Designing a minibinder against a MoaD/ThiS family protein

The target is a MoaD/ThiS family protein from Spartinivicinus.

Target sequence: MDLEVKLFGPLRMQAGADSFKIKLTNNNLSSAINQLSHLNELKDTLIRPDGELCQSVIYLIGNEQVNIEDNPVFQQGDVLTLLAPISGG

Starting binder sequence: NEEKKYKRAIRLFRVFLRLIDDNEEEVKEHGYSDEVKDLVKRAKKFHKRVLVKLEAKKVKNISKVASEAVKNMLDFLEKFEKLKAKEN

Modelled complex:
Amino acid sequence: MDLEVKLFGPLRMQAGADSFKIKLTNNNLSSAINQLSHLNELKDTLIRPDGELCQSVIYLIGNEQVNIEDNPVFQQGDVLTLLAPISGG
Amino acid sequence: NEEKKYKRAIRLFRVFLRLIDDNEEEVKEHGYSDEVKDLVKRAKKFHKRVLVKLEAKKVKNISKVASEAVKNMLDFLEKFEKLKAKEN
């Protein structure tokens, strides 16, 4: 399935786009984050130097905050938004 | 459980305040209009007020407050980007 990923602020500058689409093999949040963490534009935002996921990144599906621990499944037409402040890790 | 909801909401609002601070620094550097400055100021005041209540555990419906905050934050970010583009 195709997932739309939406960015704001500094992430738009890093990615060179306001939004983009990714193709998911598995339609869940953990798979999406894993795939996104392999993108050069996003990996330093999503992954800490120690290899763990950055705790300051907020994931939204539509208007709802979601967490990797809950590993929600995407529906058709869902938009994943990434929010990451510059000043936090 | 309710403690977990408070922790998630507090983290959410703290990240939102960091994002608002990032945008406020951009406003100062680029000298955007009073409309942009007021938008940032109102967003900051709203989220600070709610964060204080969350930290005091004085929120009746944490899930509703969190959902409304996400919507308000997304509206803020969209308006901020549109106003910046218009003022370029």

All structures and binding outcomes described here are computed predictions, and none comes from an experiment.

1. The starting design is the first reference, the binder against which a variant is compared. K4R exchanges one positive side chain for another in the binder's first helix, where K4 has no lasting contact with the target. The replacement is predicted to be harmless. Arginine finds no partner either, which probably explains why nothing is gained, and K4 stays.

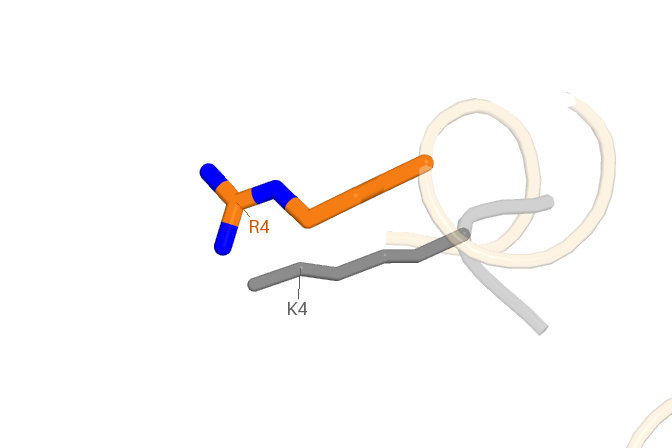
Close-up of K4R, with no target residue near enough to draw; in the close-ups, old side chains are gray, new ones orange and target residues blue. These views use one predicted model apiece and draw its polar contacts as dashes; the discussion ignores those that don't recur across predictions.

2. L12A/V70E alters two hydrophobic binder residues: L12 in the first helix, which lies against target I58 and Q65, and V70 in the third, which meets target L60 and N63. The variant ranks worse and is set aside. Alanine only grazes the leucine's partners, while glutamate reaches L60 and Q65 and hydrogen-bonds to the Q65 backbone. Lost nonpolar contact and a charge beside L60 are both plausible costs, but this pairing cannot separate them.

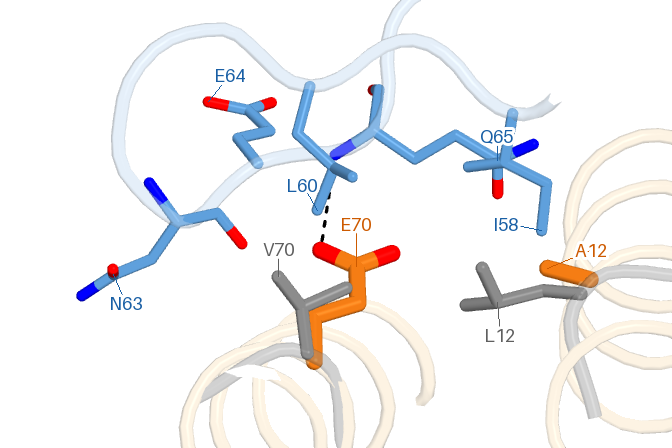
L12A/V70E, shown with target I58, L60, N63, E64 and Q65.

3. V15Y puts an aromatic ring in the first helix, where binder V15 touches target I58 and P85. This variant scores below the reference. Tyrosine contacts target I58, L83 and I86 and hydrogen-bonds to the backbone of A84, but the binder shifts: its R18 leaves P85, and its L19 leaves both L83 and P85. The ring seems to make room for itself at its neighbours' expense, so valine is kept.

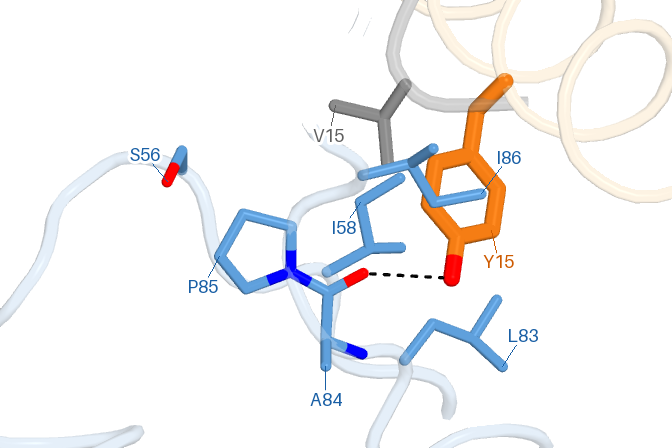
V15Y among target S56, I58, L83, A84, P85 and I86.

4. L12I moves the branch point of the binder side chain resting on target I58 and Q65. The ranking is essentially unchanged. Isoleucine keeps both partners, and binder K71 picks up a contact with target N63. An aliphatic residue of the same size apparently serves equally well, and the reference retains L12.

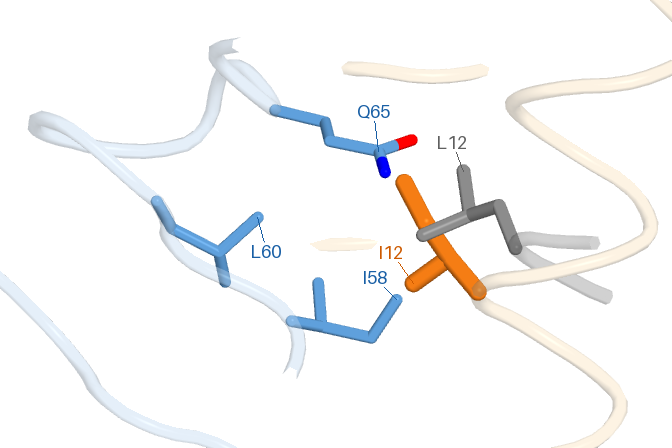
L12I beside target I58, L60 and Q65.

5. R8N shortens and neutralizes a first-helix binder residue that lies along target N67 and forms a salt bridge with target D70. The variant ranks better and becomes the reference. N8 makes a backbone hydrogen bond with target Q65, binder K4 takes over the bridge to D70, and binder R11 hydrogen-bonds to N67. Binder V15 trades target P85 for S56, while the contact of binder L19 with target L83 and the bridge from binder E78 to target K6 drop out. Removing the long arginine may let the helix settle more comfortably against this loop.

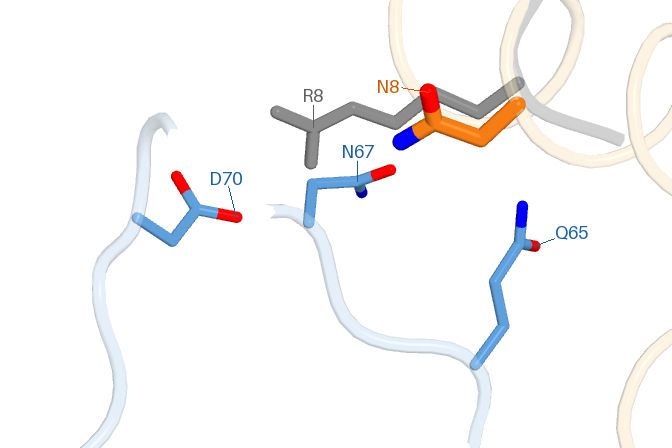
R8N with target Q65, N67 and D70.

6. L19R/L77Y changes binder L19, which sits against target A84 and P85, and binder L77, which touches target F8 from the third helix. The pair is predicted to be very harmful and is discarded. The binder can no longer be placed reliably on the target, so there are no new contacts to interpret. Both replacements bring larger, more polar groups to nonpolar surfaces, and either could be responsible.

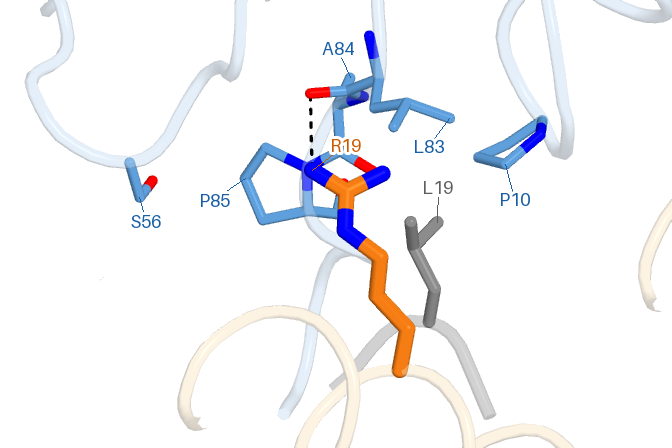
The L19R replacement, with target P10, S56, L83, A84 and P85.

7. R18M/S63K acts on the first and third helices. Binder R18 touches target P85 and hydrogen-bonds to the backbone of S87, whereas binder S63 has no consistent partner. The variant scores above the reference, and both replacements are carried forward. M18 gives up the hydrogen bond but lies against P85 and the target's terminal G89, and binder K63 just reaches target E64. An uncharged side chain may suit the proline ring, and lysine may benefit from the nearby acid, but neither is tested alone.

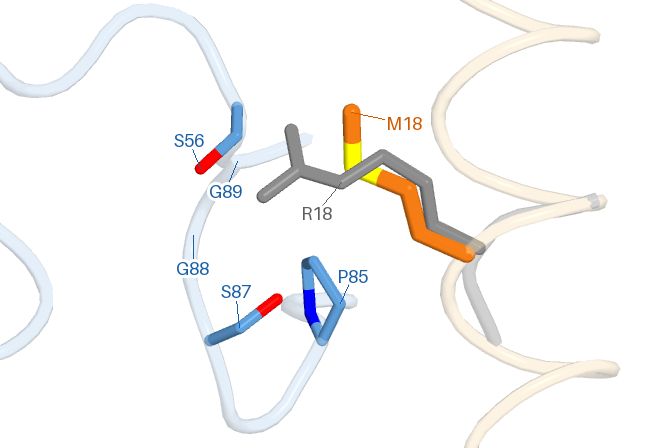
The R18M replacement, with target S56, P85, S87, G88 and G89.

8. V70S places a small hydroxyl-bearing residue where binder V70 meets target L60 and N63. It ranks worse, and valine stays. Serine hardly reaches either partner. The first helix also loses polar links, from binder K4, N8 and R11 to target D70, Q65 and V57 respectively, although some contacts of the starting design return. Valine's nonpolar bulk against L60 probably helps hold the whole binder in position.

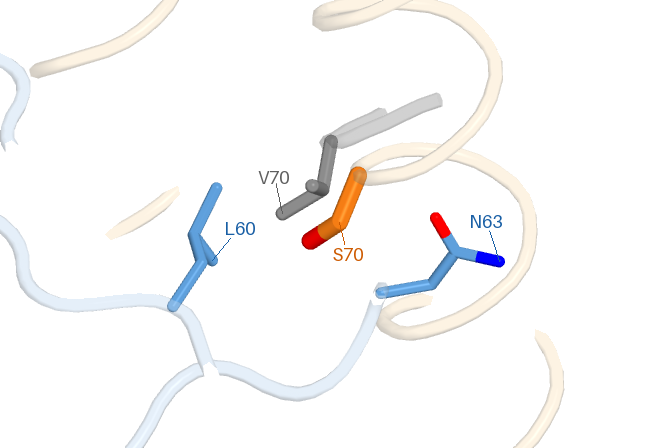
V70S next to target L60 and N63.

9. V15N introduces an amide at the binder position that now touches target S56 and I58. The replacement is predicted to be harmful and is dropped. Asparagine keeps only I58, and binder K4, N8 and R11 lose links to target D70, Q65 and Q55. New contacts from binder F16 to I58, and from binder L19 and L77 to target L83, do not compensate. Taken with V15Y, this suggests that the site prefers a side chain both compact and nonpolar.

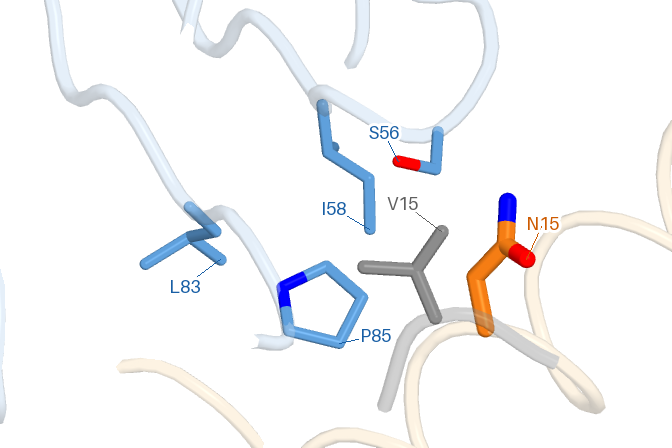
V15N with target S56, I58, L83 and P85.

10. L19N makes binder position 19 polar, where leucine currently nestles among target P10, A84 and P85. The variant scores far below the reference, so it is not adopted. No dependable bound arrangement emerges. Prolines and alanine offer an amide few hydrogen-bonding partners, so hydrophobic contact here is likely central to the interface. L19R could have been enough to undo variant 6, though that leaves the effect of L77Y unknown.

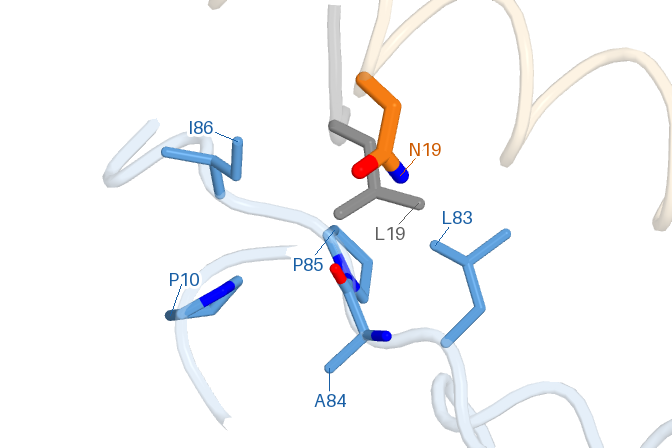
L19N surrounded by target P10, L83, A84, P85 and I86.

11. R11Q/V70A shortens two binder side chains. R11 hydrogen-bonds to target N67 and to the backbone of Q55 and V57, while V70 covers target L60 and N63. The combination ranks worse and is left behind. Glutamine merely brushes Q55, whereas alanine retains both of valine's partners; binder K4, V15 and L19 also lose target D70, S56 and P10. The missing arginine hydrogen bonds are a plausible cause, but the smaller residue at 70 may contribute too.

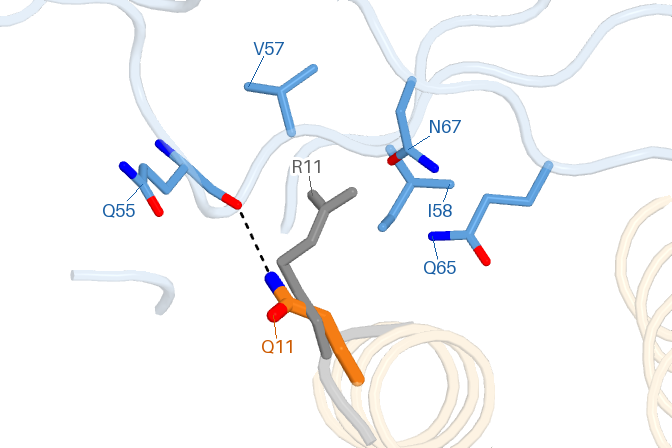
The R11Q replacement, with target Q55, V57, I58, Q65 and N67.

12. L19M offers an unbranched side chain in place of the binder leucine that contacts target P10, A84 and P85. It is predicted to be helpful, and this variant is the new reference. Methionine keeps A84 and P85 and exchanges P10 for L83, on the target strand leading into that loop. Unlike asparagine or arginine it preserves the nonpolar character of the position, and its flexibility may give a closer fit than leucine allows.

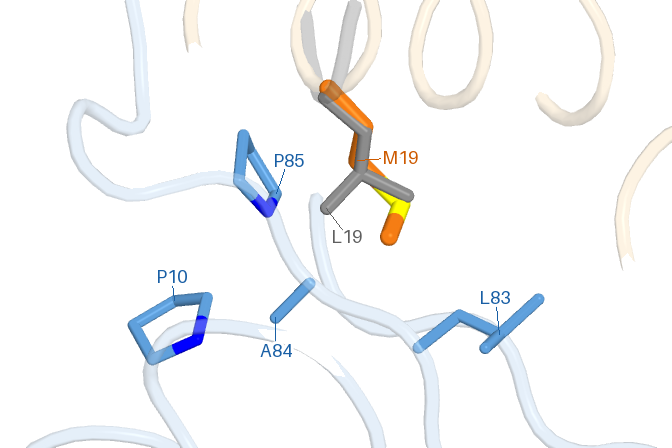
L19M with target P10, L83, A84 and P85.

13. R42K lies in the binder's second helix, where R42 makes no persistent contact with the target. The variant scores level with the reference. Lysine also stays clear of the target and keeps the charge, so little effect would be expected, and R42 remains.

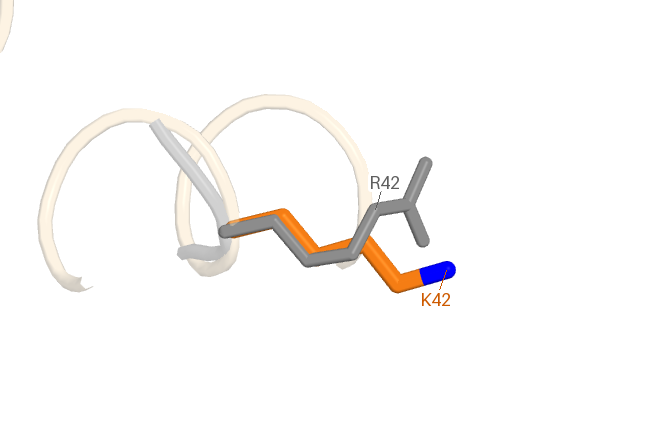
R42K, with no target residue close enough to be drawn.

14. K4N/K71S removes two binder lysines: K4, which bridges to target D70, and K71, which only skims target N63. Together they are predicted to be harmless, but are not carried forward. N4 has no regular partner, S71 still skims N63, and binder L74 loses target L83. The salt bridge appears dispensable, perhaps because water competes well for charges at the end of a helix.

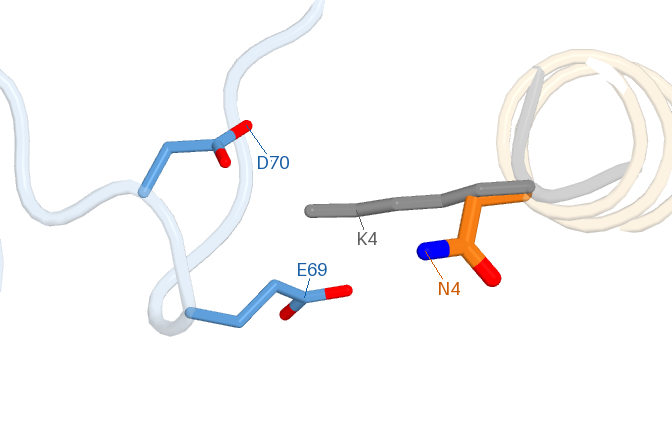
The K4N replacement, near target E69 and D70.

15. E78D shortens a third-helix acid of the binder that pairs with target K6 and rests against target F8. The variant ranks about the same, and E78 is retained. Aspartate holds neither contact, which suggests that they add little. A salt bridge visible in a model need not be one that the predicted binding depends on.

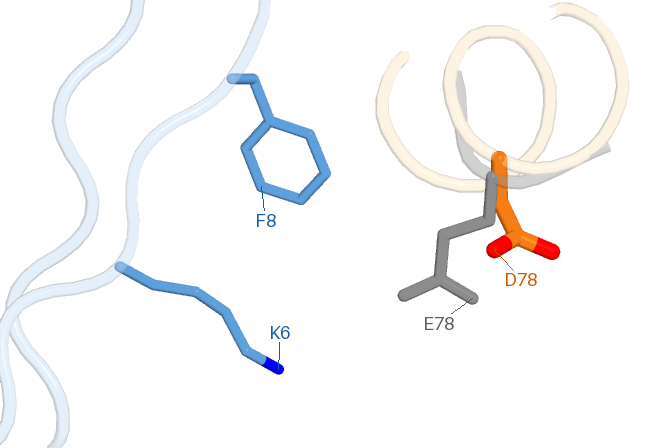
E78D beside target K6 and F8.

16. D22Y replaces a first-helix binder aspartate that touches target I86 and hydrogen-bonds to its backbone. The variant ranks far worse and is rejected. Tyrosine contacts target P10 and I86, but the hydrogen bond is gone, and binder L74 loses target L83. A short carboxylate is well suited to accept a bond from an exposed backbone NH, so the cost may come from losing that anchor, from the ring's bulk, or from both.

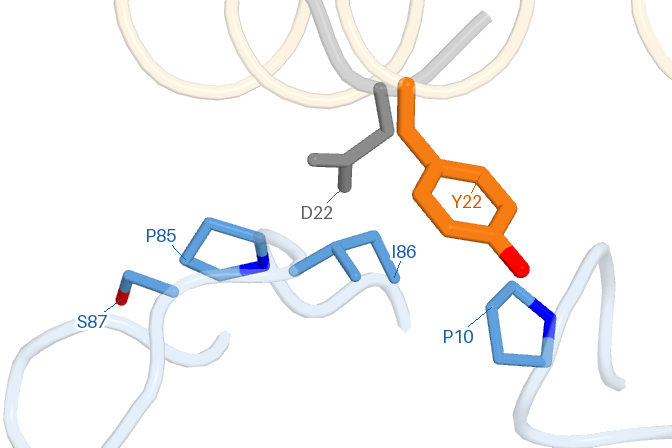
D22Y with target P10, P85, I86 and S87.

17. L12F enlarges the binder residue lying on target I58 and Q65. The result scores below the reference, which keeps leucine. Phenylalanine has the same partners, but the backbone hydrogen bond between binder N8 and Q65 gives way to a different hydrogen bond, and binder L74 leaves target L83. Since isoleucine is tolerated here, the ring's size or flat shape probably disturbs the fit.

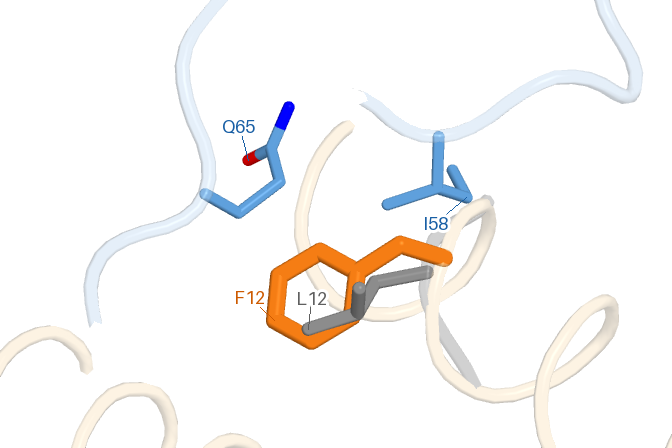
L12F against target I58 and Q65.

18. V70Q/K71H changes neighbours in the binder's third helix, V70 against target L60 and N63, and K71 at the fringe of N63. The pair is predicted to be harmful and is not kept. Glutamine touches L60 and hydrogen-bonds to the N63 backbone, while histidine has no stable partner. Binder R11 loses its bond to target N67, and binder L74 loses L60. A polar group at 70 may disturb the nonpolar cover over L60, although a cost from H71 cannot be excluded.

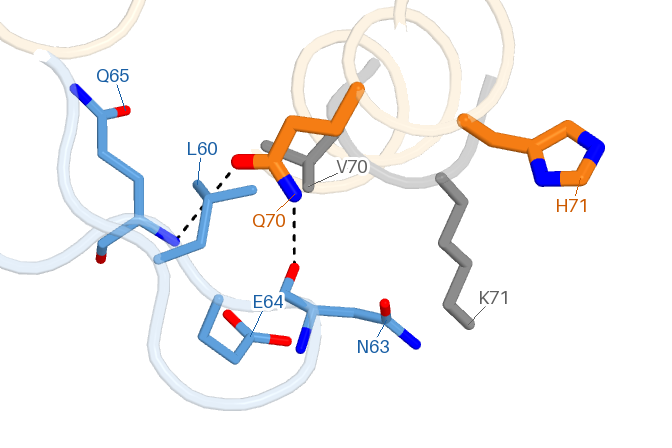
V70Q/K71H with target L60, N63, E64 and Q65.

19. V70N/E81K replaces the binder valine on target L60 and N63 and reverses the charge of binder E81, which lies just within reach of target R12. This variant scores far below the reference and is also discarded. Asparagine contacts L60 and bonds to the N63 backbone, and K81 forms a salt bridge with target D18. However, binder K84 now sits near the like-charged R12, and binder N8 and R11 lose their bonds to target Q65 and N67. Charge repulsion and a polar residue at 70 may both contribute, in unknown proportion.

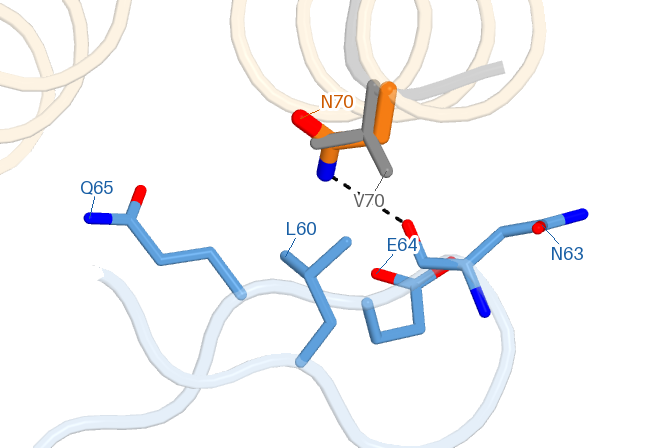
The V70N replacement, with target L60, N63, E64 and Q65.

The best design overall is variant 12, which carries R8N/R18M/L19M/S63K. It ranks far better than the starting design, and its interface is predicted with confidence.

Final binder sequence: NEEKKYKNAIRLFRVFLMMIDDNEEEVKEHGYSDEVKDLVKRAKKFHKRVLVKLEAKKVKNIKKVASEAVKNMLDFLEKFEKLKAKEN

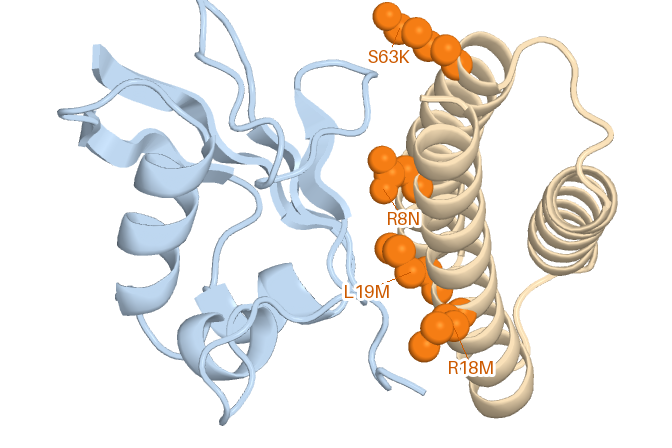
The whole final complex, with the target in pale blue, the binder in pale orange and the side chains that differ from the start as orange spheres.

On this target, the predictions favor nonpolar side chains of moderate size over the strand residues F8, I58, L60 and L83 and the adjoining A84 and P85. Binder position 19 is especially sensitive, doing best with methionine and very poorly with asparagine. Position 12 accepts leucine or isoleucine, and position 15 prefers valine to a ring or an amide. Every variant that gives up binder V70 ranks worse, though only V70S isolates that position. Binder F16, L74 and L77 complete the modelled hydrophobic surface but are never varied alone.

Around that surface, the predictions favor polar residues that engage the target's loops: binder D22 at the backbone of I86, N8 at Q65, and probably R11 at Q55, V57 and N67. Binder M18 and K63 are supported only as a pair, and the salt bridges from binder K4 and E78 appear optional. The changes to avoid are aromatic rings at binder positions 12, 15 and 22, polar residues at 15, 19 and 70, and possibly extra positive charge near target R12.